User: A methionine at the very start of the target chain sits on a short strand beside a helical face, which mixes hydrophobic residues with lysines and glutamates. The target is spore germination protein B3 from Pelotomaculum propionicicum, possibly just one domain of it.

Target sequence: MSIDITRSSTEVEPQYDGDSVWFNVNIDLEGDLLEQQSAENILEREVRKAIEEKIAGEVEEKVGIALEKAQREYGVDVFDFGVAFHQKYPGEWKELKGHWDEVFSNAEVNLTVEAHLRRSGLQGRRTAEK

Starting nanobody: QVQLVETGGGLVQAGGSLRLSCAASGNISSLVDMGWYRQAPGKQRELVAAILSSGRTFYADSVQGRFTISRDNAKNAVYLQMNSLTPEDTAVYFCNALMLDSEGLNKVNDYWGQGTQVTVSS

How should I read your answers about edits to this binder?

Advisor: Every structure and outcome is computed, so treat it as plausible but untested. Each mutant is built on and compared with the reference, the best design so far. Numbering is sequential along each chain, with no antibody scheme.

User: The starting design has no reliable pose, so its CDR1 residue Asp33 has no known partner. True or false: D33S weakens binding.

Advisor: False, predicted binding is stronger, and this becomes the reference. Ser33 makes no steady contact. It lies near the target's Val47, so the gain may come from removing a charge beside a hydrophobic surface.

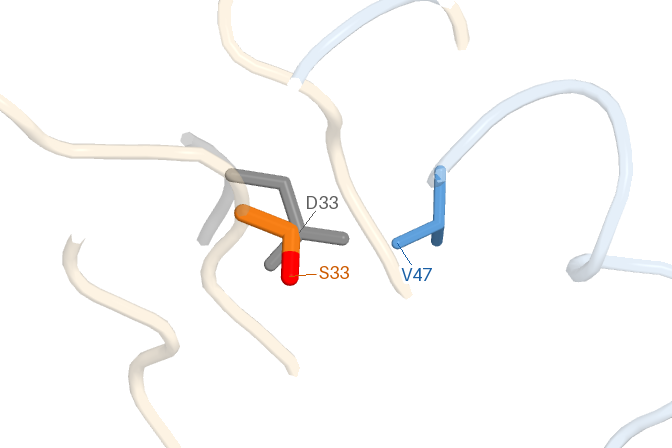
D33S near the target's Val47, with the old side chain gray, the new one orange and target residues blue. Dashes in these pictures mark polar contacts in a single prediction; the text follows the consensus of the predictions, so the two can differ.

User: Next come V32I in CDR1, and S102L and D110Y in CDR3. Val32 rests against the target's Ala50 and Ile51, Ser102 has a backbone hydrogen bond to its Lys62, and Asp110 has no steady partner. Weaker or stronger?

Advisor: Stronger, by prediction, and all three carry forward. Ile32 adds the target's Lys54 to its contacts, Leu102 lies against Glu58, and Tyr110 meets Met1, although the binder's Ser30 loses a hydrogen bond to Glu58. Larger nonpolar surfaces probably bury more of the site, but no single edit can take the credit.

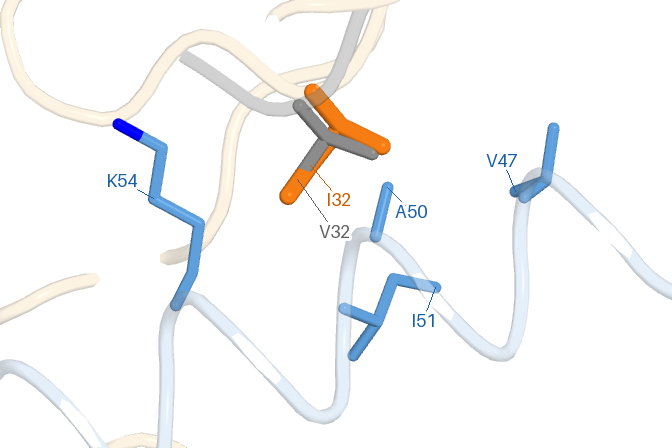
V32I beside the target's Val47, Ala50, Ile51 and Lys54.

User: The binder's Ser30 grazes the target's Lys54, and Asn106 pairs backbone to backbone with its Ile3. In what direction, if any, would S30G with N106D move binding?

Advisor: Upward in the model, making this the new reference. Both contacts persist, and the binder's framework Leu47 loses touch with the target's Ile42. These contacts do not explain the gain.

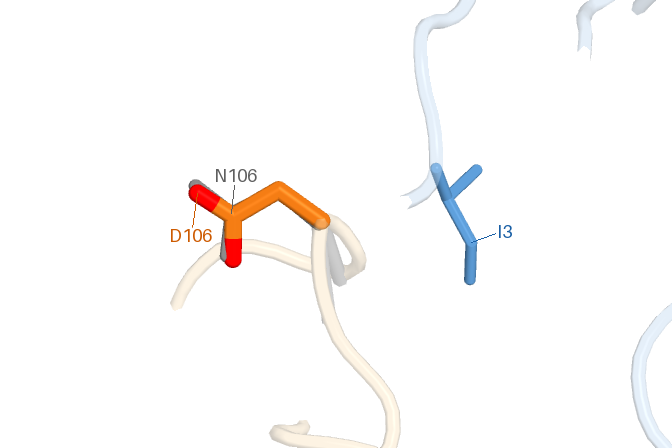
N106D beside the target's Ile3.

User: In CDR3, Leu102 and Leu105 both lean on the target's Glu58, and Leu102 also has a backbone hydrogen bond to Lys62. Might L102Y with L105V bind more poorly?

Advisor: Yes, far poorer binding is expected, with no reliable pose. A bulky ring and a shorter branched side chain may fit the helix badly, though either edit could be responsible.

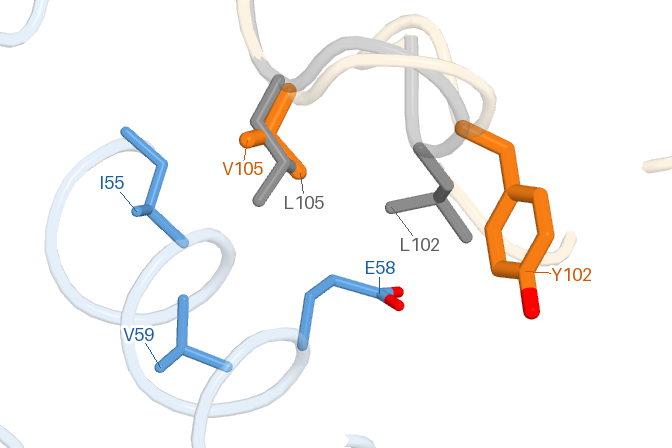
L105V and L102Y near the target's Ile55, Glu58 and Val59.

User: The binder's Leu100 nestles against the target's Lys54 and Ile55, while Asp106 pairs with the Ile3 backbone. Is it true that L100N with D106G would leave binding unaffected?

Advisor: No, predicted binding drops sharply, and no dependable pose emerges. Asparagine presumably suits that hydrophobic patch poorly, and glycine may loosen the loop.

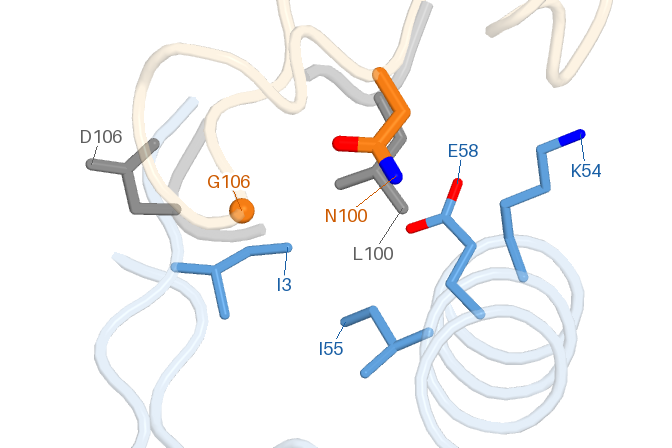
L100N and D106G with the target's Ile3, Lys54, Ile55 and Glu58.

User: Take S29Y, L52F and L100F. Ser29 has a backbone hydrogen bond to the target's Lys54, Leu52 in CDR2 touches Glu46, and Leu100 covers Lys54 and Ile55. True or false: this mutant binds more weakly.

Advisor: True, it is modelled as weaker. Tyr29 touches and hydrogen bonds to the target's Glu58, Phe52 adds Leu43 and Val47, and Phe100 adds Ile3 and Ile51. The binder's Leu47 regains Ile42, but Ile32 loses all three partners. The rings may prop CDR1 away from the helix.

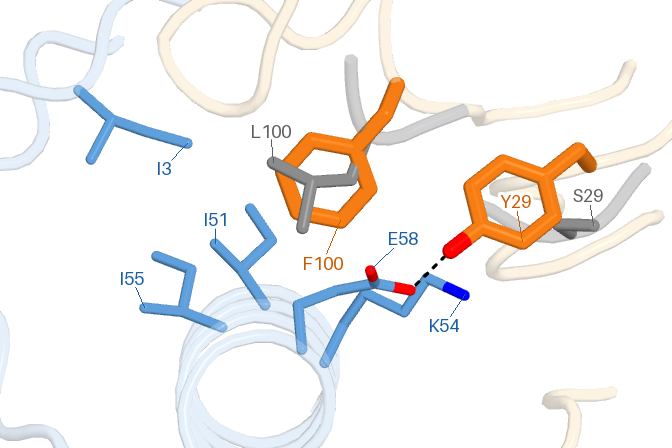
L100F and S29Y with the target's Ile3, Ile51, Lys54, Ile55 and Glu58.

User: Phe58 in CDR2 lies across the target's Leu43 and Glu46. Weaker or stronger with F58N?

Advisor: Neither; the prediction is about level, so the reference stays. Asn58 still touches Leu43 and hydrogen bonds to Glu46, while the binder's Arg56 loses its salt bridge to that glutamate. One polar interaction may offset the other.

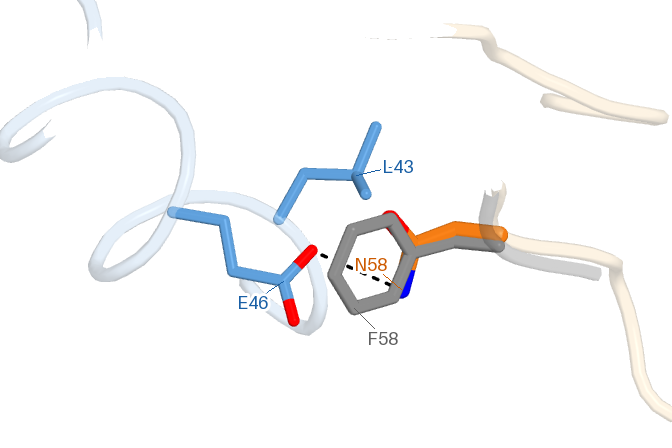
F58N beside the target's Leu43 and Glu46.

User: Ser29 in CDR1 holds the target's Lys54 by a backbone hydrogen bond. Which way, if any, would S29M move binding?

Advisor: Predicted binding stays put, and the edit is not kept. Met29 makes the same bond, and its longer side chain seems to add nothing.

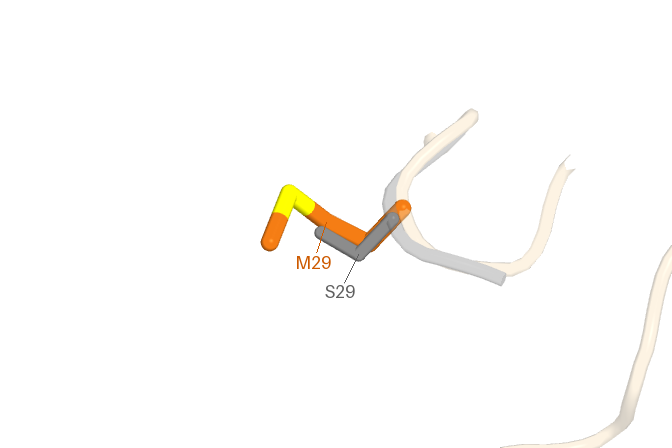
S29M, with no target residue close enough to draw.

User: The binder's Ile32 contacts the target's Ala50, Ile51 and Lys54, Phe58 contacts Leu43 and Glu46, and Tyr110 contacts Met1. Might I32T, F58H and Y110V together bind more poorly?

Advisor: Yes, much poorer binding is expected, and the pose shifts. Thr32 loses Lys54, His58 only brushes Glu44 and Glu46, and Val110 scarcely reaches Met1. The binder's Leu47 also leaves Leu43. Thinning the packing in all three loops at once is the likely cause.

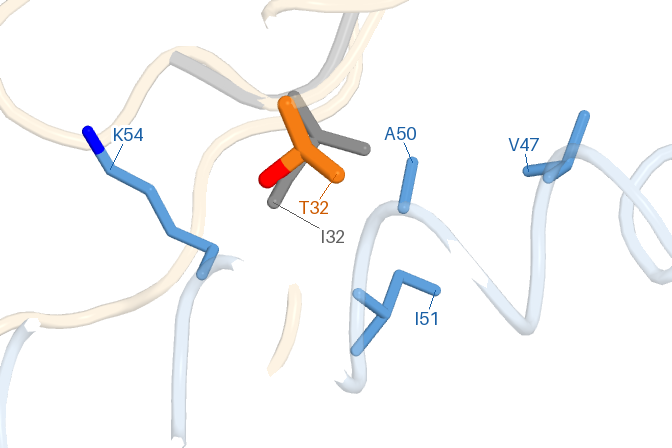
I32T beside the target's Val47, Ala50, Ile51 and Lys54.

User: Leu31 in CDR1 only skims the target's Lys54. Would L31D leave binding unaffected?

Advisor: No, computed binding falls steeply, with no trustworthy pose. So light a contact does not explain that. Aspartate might be repelled by the target's nearby Glu53, or leucine might support the loop's shape.

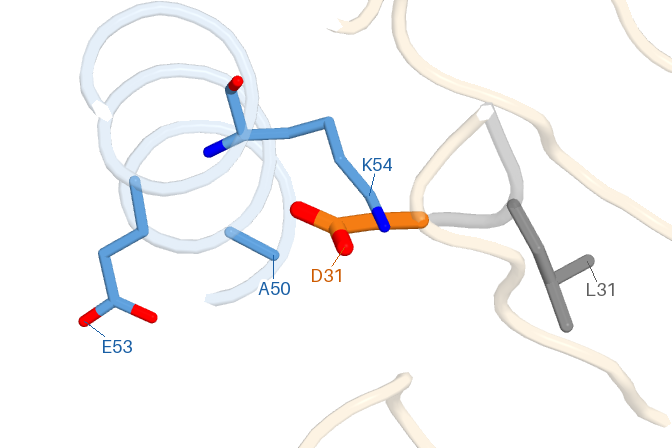
L31D laid onto the earlier pose, near the target's Ala50, Glu53 and Lys54.

User: Met99 in CDR3 has no steady target contact. True or false: M99L weakens binding.

Advisor: False; predicted binding barely shifts, and the reference stands. Leu99 finds no partner either, as one might expect of a conservative swap outside the interface.

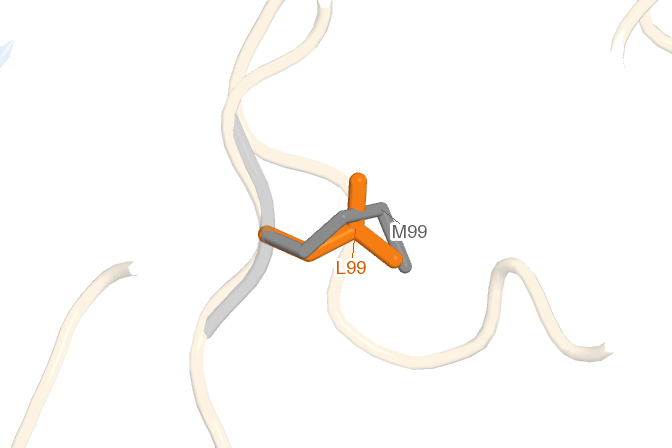
M99L, with no target residue near enough to show.

User: Consider F58Y, L102Y and D106P. Phe58 touches the target's Leu43 and Glu46, Leu102 engages Glu58 and Lys62, and Asp106 pairs with Ile3. Weaker or stronger?

Advisor: Much weaker, in the model. Tyr58 trades the target's Glu46 for Ile42, Tyr102 keeps only Glu58, and Pro106 hardly touches Ile3. The binder's Val108 gains Ile3, but Ile32 loses Ala50 and Lys54, and Leu105 loses Glu58. Proline has no backbone NH and may disrupt strand pairing, though Tyr102 is also suspect, appearing in two badly faring mutants.

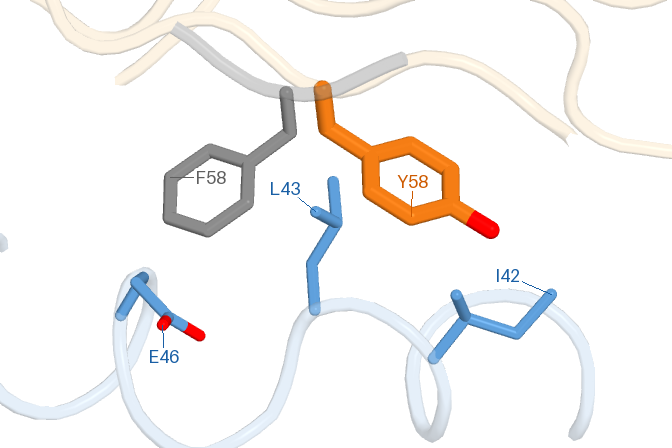
F58Y with the target's Ile42, Leu43 and Glu46.

User: The binder's Leu52 meets the target's Glu46, Leu100 meets Lys54 and Ile55, and Leu102 meets Glu58 and Lys62. In what direction would L52A, L100I and L102T move binding?

Advisor: Far downward, by prediction, with a shifted pose. Ala52 keeps Glu46, Ile100 swaps Ile55 for Ile51, and Thr102 merely grazes Lys54. The binder's Ile32 slides from Ile51 and Lys54 toward Glu46 and Val47, Ser29 loses its hydrogen bond, and Leu47 picks up Ile42. Side chains that branch near the backbone may lack leucine's reach in CDR3.

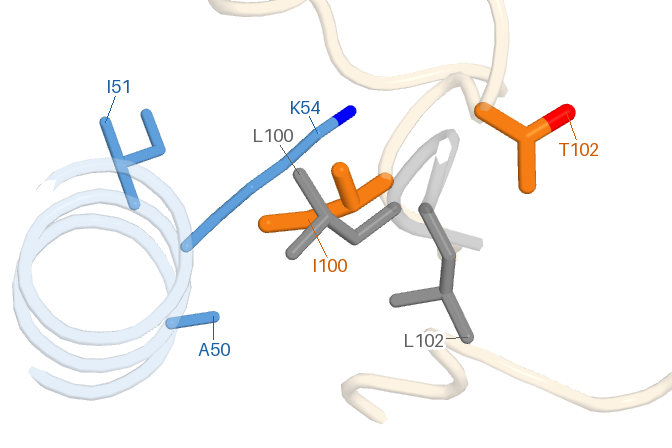
L100I and L102T near the target's Ala50, Ile51 and Lys54, with the old binder laid onto the new pose.

User: Arg56 in CDR2 forms a salt bridge with the target's Glu46, Leu100 covers Lys54 and Ile55, and Asp106 pairs with Ile3. Might R56K, L100S and D106M bind more poorly?

Advisor: Yes, a large loss is expected. Lys56 keeps the bridge, and Met106 keeps the pairing while packing against Ile3 and Ile5, but Ser100 hardly reaches Lys54. The binder's Leu102 moves onto Lys54 and Ile55, giving up Lys62. Ser29 loses its bond, Ile32 loses Ala50, and Leu47 gains Ile42. A gap left by Leu100 plausibly drives the rearrangement.

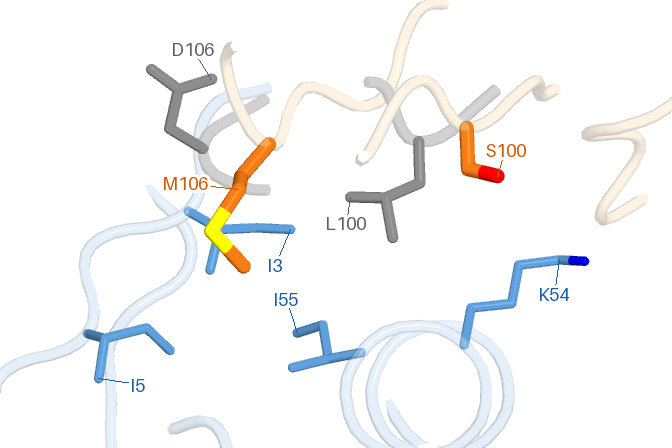
D106M and L100S with the target's Ile3, Ile5, Lys54 and Ile55.

User: The binder's Asp106 pairs with the target's Ile3, and Lys107 lightly touches Met1, Ser2 and Ile3. Is it true that D106R with K107M leaves binding unaffected?

Advisor: No, predicted binding drops. Arg106 keeps the backbone bond, Met107 rests on Ser2, and the binder's Val108 gains Ile3. The contacts offer no clear reason for the loss.

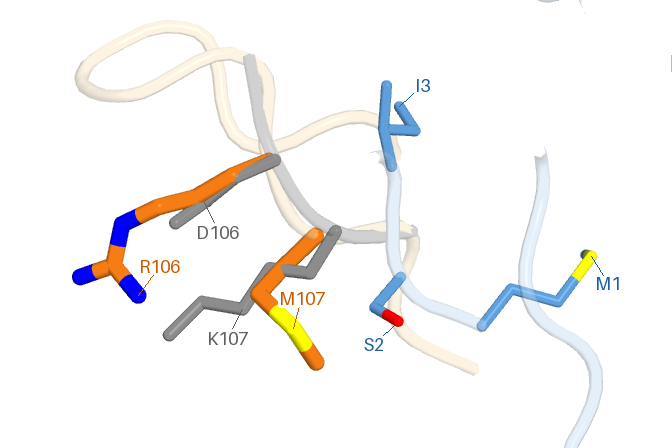
D106R and K107M beside the target's Met1, Ser2 and Ile3.

User: Which design comes out best, and what does this target want?

Advisor: The best carries S30G, V32I, D33S, S102L, N106D and D110Y. It is predicted to bind far better than the start, with moderate confidence in the interface.

Final sequence: QVQLVETGGGLVQAGGSLRLSCAASGNISGLISMGWYRQAPGKQRELVAAILSSGRTFYADSVQGRFTISRDNAKNAVYLQMNSLTPEDTAVYFCNALMLDLEGLDKVNYYWGQGTQVTVSS

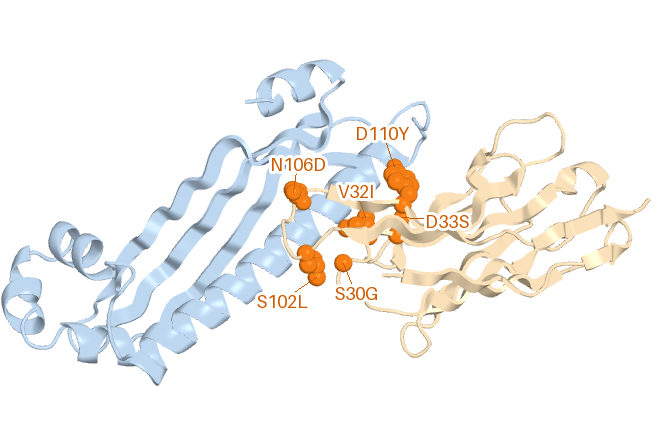
The final complex, with the target pale blue, the binder pale orange and side chains that differ from the start as orange spheres.

The predictions favor medium-sized hydrophobic side chains along the target's helix: binder Ile32 on Ala50, Ile51 and Lys54, Leu100 on Lys54 and Ile55, and Leu102 and Leu105 on Glu58. At the strand, the binder's Asp106 and Val108 pair with the backbones of Ile3 and Met1, while Leu98, Val108 and Tyr110 surround Met1. The target's Leu43 takes nonpolar contacts from binder Leu47, Ala50 and Phe58, and its Glu46 suits a polar partner such as Arg56.

The binder tolerates Met29, Asn58 and Leu99, but the predictions argue against aspartate at 31 or 33. Evidence from combined edits also warns, less firmly, against polar residues at 100, tyrosine or threonine at 102, glycine or proline at 106, and adding several aromatic rings at once.